# Substitutions in a minibinder against a SnoaL-like protein

The binder covered a surface of strands, loops and a short stretch of helix on a SnoaL-like domain-containing protein from Caulobacterales. Aromatic and aliphatic side chains lay there among serines, glycines and charged residues. All structures and changes in binding described here were predicted by computation, and none was observed experimentally.

Target sequence: MSAATDLIVRYYHALERRDIDAVLEMTHPRAHFHDFLGGGEVDGLADARDFYRRMFELAPNLDLIAVEELPDGRVRVDMQSSVHSPSGRLWSDTRQEATYAMADGLIQGIELRGPTR

Starting binder, 90 residues: SLKKEIEEQQKRLESLLKADDGLSDWSVLPNAKVFVPNDPEGAIVLLRQVIAKSKSGKYLMVHFFRFKDEDGTFTTTIFGVKPVTAEEAQ

A model of the two together, with the target as the first chain:
């Protein structure tokens, strides 16, 4: 249990609440990562705000399974991504991994991976 | 190819709609605007969008992620599902 893992737990709670302002408070002003929603790169807070607005429009349901600080200071997350149809049927249930690069106690980078089945 | 992957995702959504008794009057809109992001060399995950429409005129936007595994094979999942308006589906 570290300050970095505590931040990532709070970050996932902010994602669940769709709280863009809270997420941006946890985001480094020089954040840089692949825009996995639109292609290209997210660079800085203005790009990050647009990225999270677009992410929340997708209505993702992400359940945090595990959080681990790596020896190099990055934080690795296991999460379950699930999607139900409008009638309530399960359409997708995927375990995914994300790794967060940290700087100045804030999220500076994000790498998302899907688990191999 | 990208065109083939989009067709596979559309076919998968058609199957899911047909299997869902509550959505049996829904079908994929093959000509609806499909967001196709840049697919830079080596991209690990990309988002794709597929639209479905009901006979009653409701629209559903379905977001697929394509993940590239370590061995270079692709796994496709559904990342999000959102009811949308006709204007949003254009």

At the outset, the binder's first helix rested against target Trp91, while its fourth and fifth strands covered target Phe36, Leu37, Leu58, Val83 and Leu112. Each design was made from, and compared with, the best sequence so far, called the parent sequence.

## I44N+L47W+G80M

Binder Leu47, in the third strand, lay against target Leu37. The binder's loop residue Ile44 grazed target Leu112, and its fifth-strand Gly80 grazed target Leu58 and Val83. The prediction classed I44N+L47W+G80M as affinity-reducing, and the parent sequence was retained.

Asn44 and Trp47 kept the old contacts, and Met80 settled on target Leu58. However, binder Phe65 lost target Leu37, and binder Phe79 lost target Leu58. The larger side chains may have displaced existing packing.

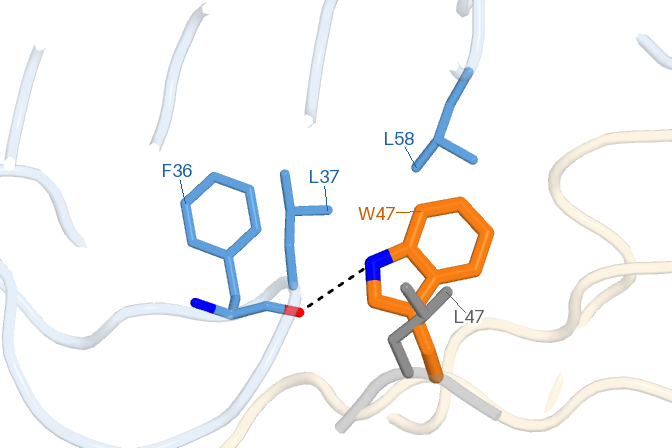
L47W is shown near target Phe36, Leu37 and Leu58, with the old side chain gray, the new one orange and target residues blue. Throughout, dashed lines are the polar contacts of just the one model drawn; some don't hold up in repeat predictions, and the text doesn't count them.

## A43P+F65L+E70D

Binder Phe65, in the fourth strand, touched target Phe36, Leu37 and Leu112, whereas Ala43 and Glu70, in binder loops, had no steady partners. In the model, A43P+F65L+E70D seemed to enhance affinity, and it became the parent sequence.

Pro43 met target Glu111 and Arg113, and Asp70 formed a salt bridge with that arginine. Leu65 touched only target Phe36, which gained packing from binder Phe79 and a backbone hydrogen bond with binder His63. Both the new loop contacts and the room left by leucine could have helped.

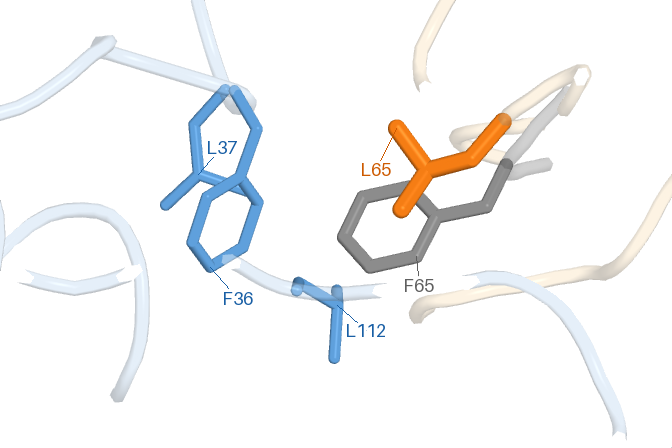
F65L is shown with target Phe36, Leu37 and Leu112.

## G22E+L47G+V50I

Binder Gly22, in a loop, brushed target Ser87. In the binder's third strand, Leu47 now touched target Phe36 and Gly38, while Val50 had no steady contact. With the parent sequence as the baseline, G22E+L47G+V50I raised predicted affinity, and all three substitutions were carried forward.

Glu22 rested against target Ser87, while neither Gly47 nor Ile50 engaged the target. The added loop contact or reduced bulk at position 47 may have contributed, but their effects were not separated.

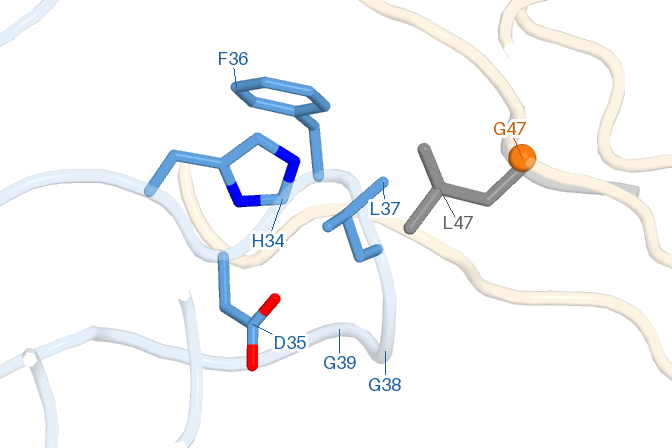
L47G is shown beside the target segment from His34 to Gly39.

## D39Q+L60E+K82E

Binder Lys82, in the fifth strand, lay against target Glu57 and Leu58, forming a salt bridge with the glutamate. The binder's fourth-strand Leu60 touched target Pro86, and its loop residue Asp39 grazed target Glu41. Within the binder, D39Q+L60E+K82E greatly decreased predicted affinity and was discarded.

No reliable binding arrangement emerged. Charge repulsion from target Glu57 and the loss of a hydrophobic leucine were plausible causes.

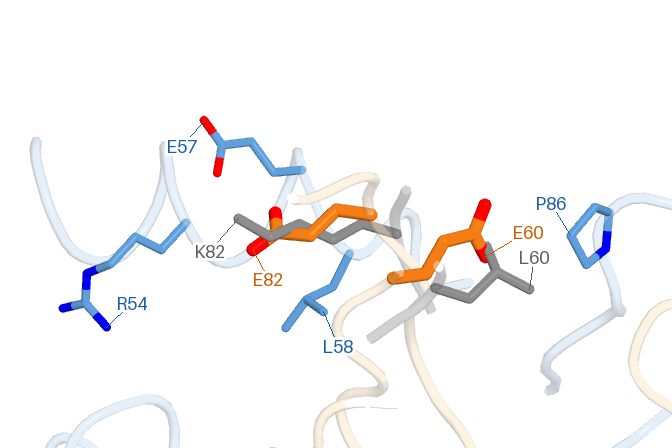
K82E and L60E are overlaid on the earlier design's pose, with target Arg54, Glu57, Leu58 and Pro86.

## L17M+L65I+K82Q

Binder Leu17, in the first helix, touched target Trp91, while binder Leu65 and Lys82 engaged target Phe36 and Glu57, respectively. L17M+L65I+K82Q was computed to be strongly affinity-reducing and was not kept.

The binder shifted, leaving Met17 and Ile65 without steady partners and placing Gln82 against target Arg89. The salt bridge from binder Asp70 to target Arg113 also disappeared. Losing the lysine's charge or introducing a β-branched side chain at 65 may have unsettled the interface.

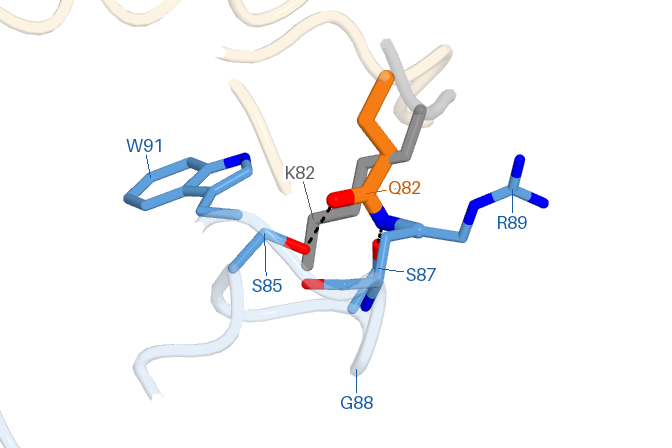
K82Q is shown with target Ser85, Ser87, Arg89 and Trp91, with the old binder laid onto the new pose.

## L13M+F35H+L65F

The binder's helical Leu13 touched target Trp91, its second-strand Phe35 covered target Leu37 and Gly38, and its Leu65 met target Phe36. L13M+F35H+L65F seemed to diminish modelled affinity, so the parent sequence stood.

Met13 still touched target Trp91, but His35 kept only target Gly38. Phe65 regained its original contacts while binder His63 lost its hydrogen bond. This was consistent with leucine fitting position 65 better, despite touching less of the target.

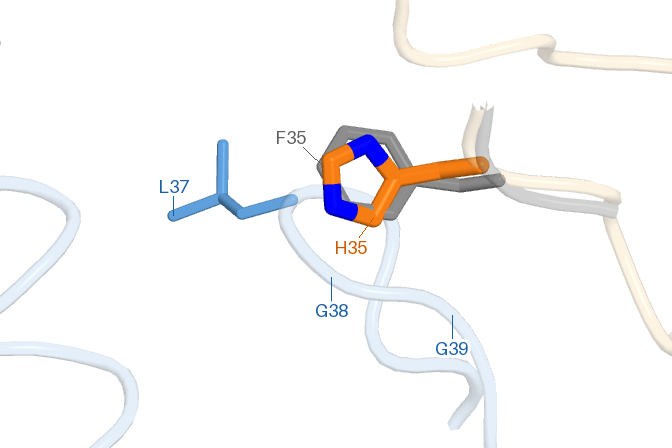
F35H is shown with target Leu37, Gly38 and Gly39.

## F35K+G42T

Binder Phe35, lying over target Leu37 and Gly38, was replaced along with Gly42, a binder loop residue with no steady partner. Relative to the parent sequence, F35K+G42T kept predicted affinity near baseline and was not adopted.

Lys35 touched only target Gly38, and Thr42 found no partner. Binder His63 again lost its hydrogen bond, suggesting that neither this bond nor an aromatic ring at 35 was essential.

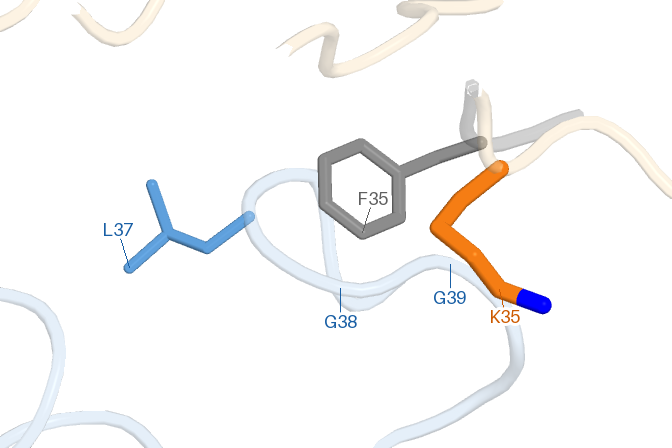
F35K is shown beside target Leu37, Gly38 and Gly39.

## N38L+L65K+K82I

Binder Asn38, in a loop, touched target Gly40 and Glu41. Binder Leu65 met target Phe36, and binder Lys82 paired with target Glu57. The N38L+L65K+K82I change sharply decreased the binder's computed affinity and was dropped.

The binder could not be placed with confidence. A lysine at 65 would probably have brought charge into a hydrophobic patch, while isoleucine at 82 could not form a salt bridge.

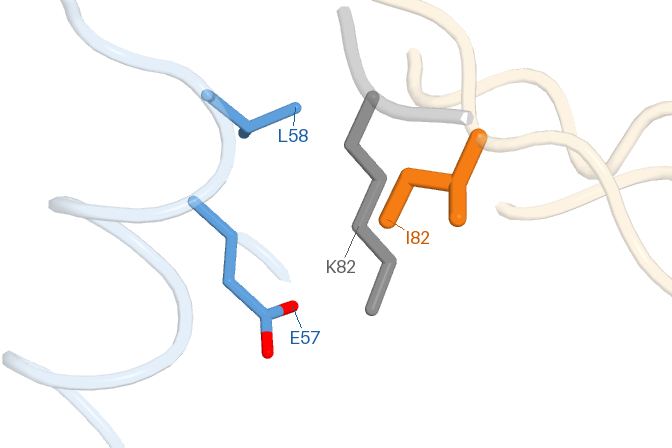
K82I is shown with target Glu57 and Leu58.

## D20E+D70N+F79A

Binder Asp20, in a loop, hydrogen-bonded to target Ser85 and Ser87, and binder Asp70 paired with target Arg113. The binder's fifth-strand Phe79 nestled among target Phe36, Leu37, Met55, Leu58 and Pro60. The prediction marked D20E+D70N+F79A as strongly affinity-reducing, leaving the parent sequence in place.

Glu20 bonded to both serines, and Asn70 kept a hydrogen bond to the arginine, but Ala79 only skimmed the target. Removing the ring from its hydrophobic surroundings was the likeliest cost, and new hydrogen bonds from binder Thr77 and Ile78 did not compensate.

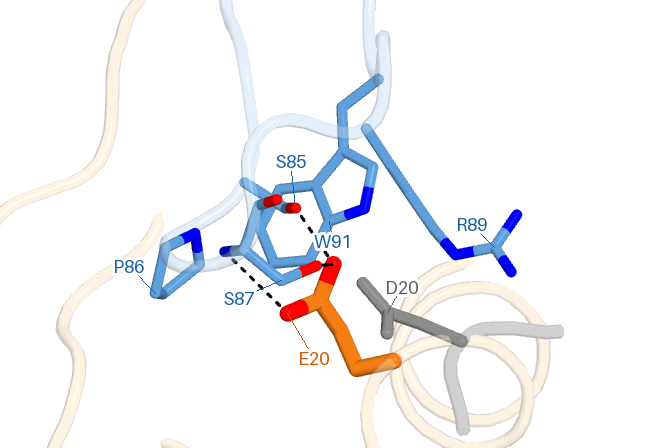
D20E is shown with target Ser85, Pro86, Ser87, Arg89 and Trp91.

## A19E+G80I

Binder Ala19, in the first helix, hydrogen-bonded through its backbone to target Arg89, and binder Gly80 lightly touched target Leu58 and Val83. A19E+G80I seemed to diminish predicted affinity greatly and was set aside.

Glu19 added a salt bridge with target Arg89, and Ile80 reached target Leu58 and Pro60. Yet binder Met61 and His63 both lost contact with that leucine. As with methionine earlier, bulk at 80 may have pushed neighboring residues off the target.

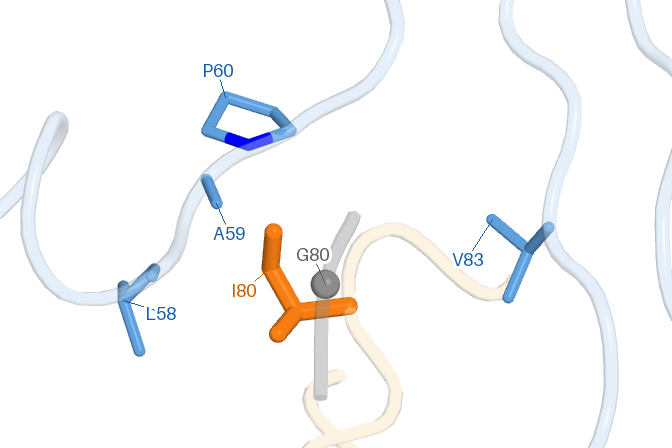
G80I is shown with target Leu58, Ala59, Pro60 and Val83.

## L16P+A19G+F79E

In the binder's first helix, Leu16 touched target Trp91 and Ala19 bonded to target Arg89. Binder Phe79 occupied the hydrophobic patch around target Leu58. Within the binder, L16P+A19G+F79E greatly decreased expected affinity and was rejected.

The model gave no dependable complex. Proline and glycine both tend to destabilize helices, and burying glutamate among nonpolar groups is costly, so any of the three could have contributed.

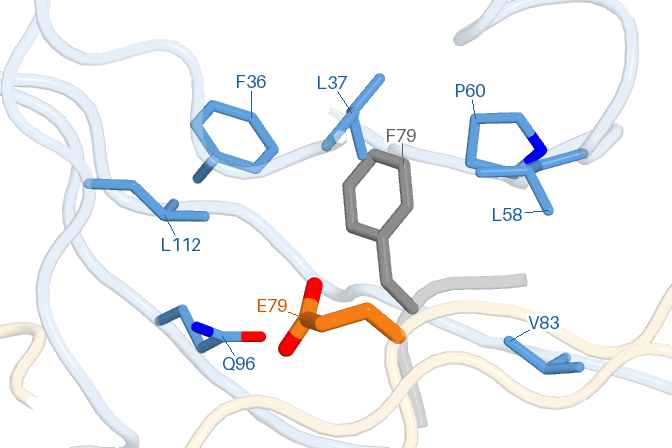
F79E is overlaid on the earlier design's pose, with target residues including Phe36, Leu37, Leu58 and Pro60.

## V62Y+D69V+K82Y

In the binder's fourth strand, Val62 grazed target Trp91 and Asp69 grazed target Pro115. Binder Lys82 held its salt bridge to target Glu57. V62Y+D69V+K82Y was predicted to be strongly affinity-reducing, and the parent sequence remained.

Tyr62 had no steady partner, Val69 reached target Arg117, and Tyr82 touched only target Leu58. The salt bridge was gone, as was a backbone hydrogen bond between binder Val81 and target Leu58, suggesting that this edge of the interface had loosened.

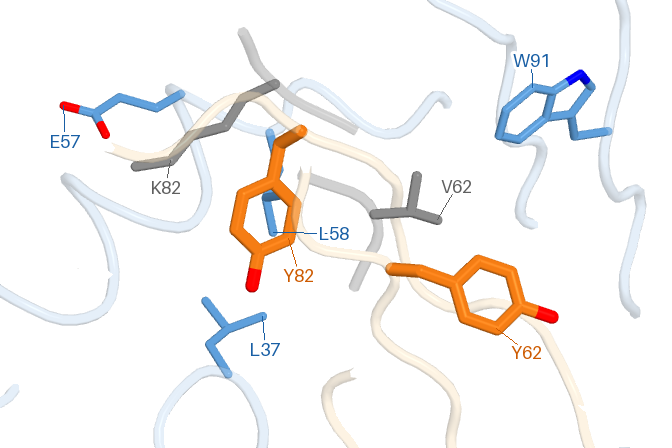
K82Y and V62Y are shown with target Leu37, Glu57, Leu58 and Trp91.

## R48V+H63F

Binder His63, in the fourth strand, touched target Leu37 and Leu58 and hydrogen-bonded to the backbone of target Phe36. Binder Arg48, in the third strand, had no steady contact. R48V+H63F seemed to enhance computed affinity and became the parent sequence.

Phe63 gave up the hydrogen bond but kept both leucines. Binder Ile78 gained target Trp91, and binder Val81 gained target Val83. A nonpolar ring probably suited the leucines better, although Val48, which made no steady contact, could have helped indirectly by favoring strand structure.

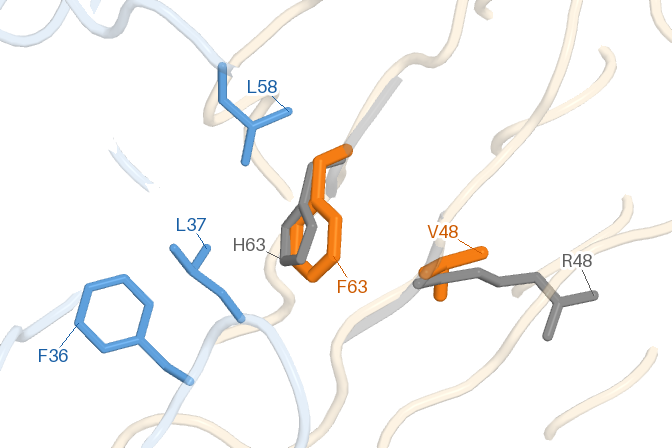
H63F and R48V are shown with target Phe36, Leu37 and Leu58.

## P37H+D70N

In the binder's loops, Pro37 rested on target His34 and Asp70 paired with target Arg113. Against the new parent sequence, P37H+D70N lowered predicted affinity and was not retained.

His37 touched target Phe36 and Gly39 and bonded to the former's backbone, but binder Ile44 lost target His34. Asn70 replaced the salt bridge with a hydrogen bond. Weaker electrostatic attraction or the rearranged loop packing could explain the decline.

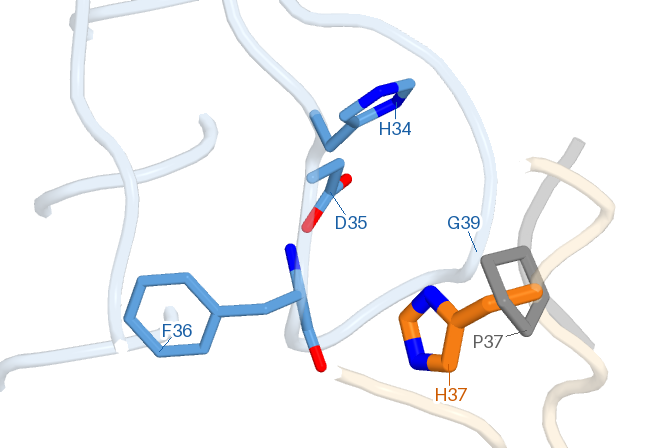
P37H is shown with target His34, Asp35, Phe36 and Gly39.

## F35K+F63S

Binder Phe35 now touched target Gly38, and binder Phe63 spanned target Leu37 and Leu58. The F35K+F63S change decreased the binder's modelled affinity and was not carried forward.

Lys35 moved to target Gly40, Ser63 kept only target Leu58, and binder Pro43 lost target Glu111 and Arg113. Because F35K had been tolerated in an earlier background, the small, polar serine was the more likely cause.

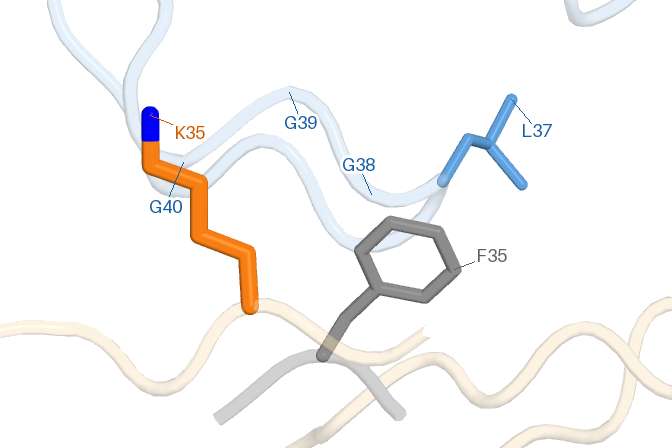
F35K is shown beside the target segment from Leu37 to Gly40.

## G80A+K82R

Binder Gly80 brushed target Leu58 and Val83, while binder Lys82 paired with target Glu57. The model classed G80A+K82R as affinity-reducing, and the parent sequence was kept.

Ala80 pressed against target Leu58 and Pro60. Arg82 bonded to the backbone of target Glu57 without forming a salt bridge, and binder Val81 lost its backbone bond to target Leu58. Even conservative substitutions appeared to disturb the local geometry.

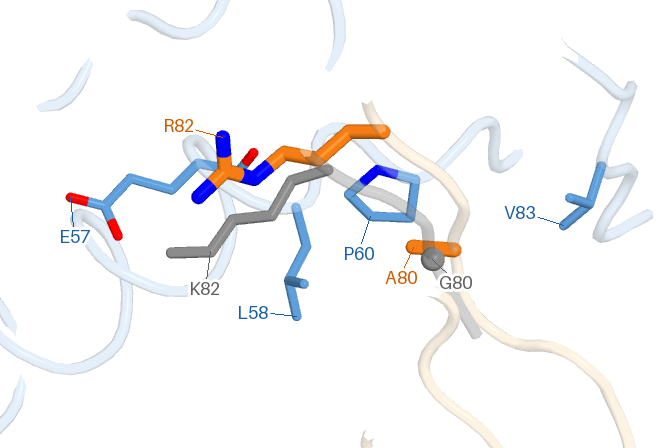
K82R and G80A are shown with target Glu57, Leu58, Pro60 and Val83.

## F35Y+I78A+F79M

Binder Phe35 touched target Gly38. In the binder's fifth strand, Ile78 met target Val83, Trp91 and Ser92, and Phe79 filled the patch around target Phe36 and Leu58. F35Y+I78A+F79M seemed to diminish predicted affinity greatly and was discarded.

Tyr35 added contact with target Gly39, but Ala78 and Met79 made only glancing contacts. The loss of two adjacent hydrophobic anchors probably dominated, with flexible methionine failing to reproduce the ring's packing.

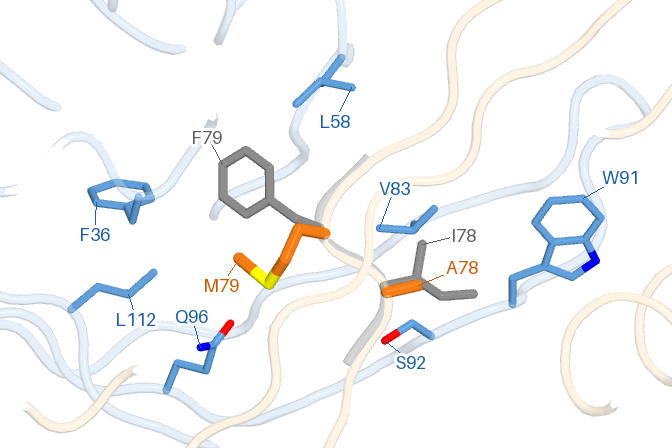
F79M and I78A are shown with target residues including Phe36, Leu58, Val83 and Trp91.

## The resulting binder

The best design combined A43P+F65L+E70D, G22E+L47G+V50I and R48V+H63F. It was predicted to bind far better than the starting sequence, and its interface was modelled with confidence.

Final sequence: SLKKEIEEQQKRLESLLKADDELSDWSVLPNAKVFVPNDPEGPIVLGVQIIAKSKSGKYLMVFFLRFKDDDGTFTTTIFGVKPVTAEEAQ

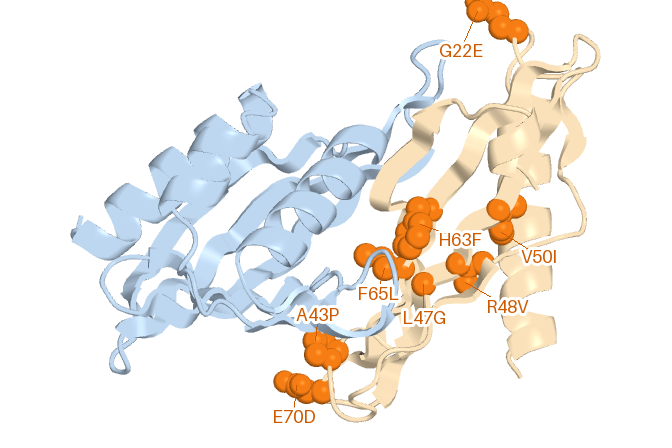
The final complex is shown with the target pale blue, the binder pale orange and side chains that differ from the start as orange spheres.

## What the predictions favored

Because substitutions always came in groups, preferences at single positions remained inferences. The predictions favored a hydrophobic center, with binder Phe79, Phe63 and Leu65 covering the patch around target Phe36, Leu37 and Leu58. Beside it, binder Ile78, Val81, Leu60 and the helical Leu13, Leu16 and Leu17 gathered around target Trp91. At the edges, the favored designs paired binder Lys82 with target Glu57 and binder Asp70 with target Arg113, with binder Pro43 against the same arginine and binder Asp20 and Glu22 at target Ser87.

The predictions also favored glycine at binder positions 47 and 80, where larger side chains made contacts of their own but belonged to poorer designs. The changes to avoid were charged or small residues in the hydrophobic center, loss of the ring at 79, neutralization of Asp70, and every tested replacement of Lys82, including arginine.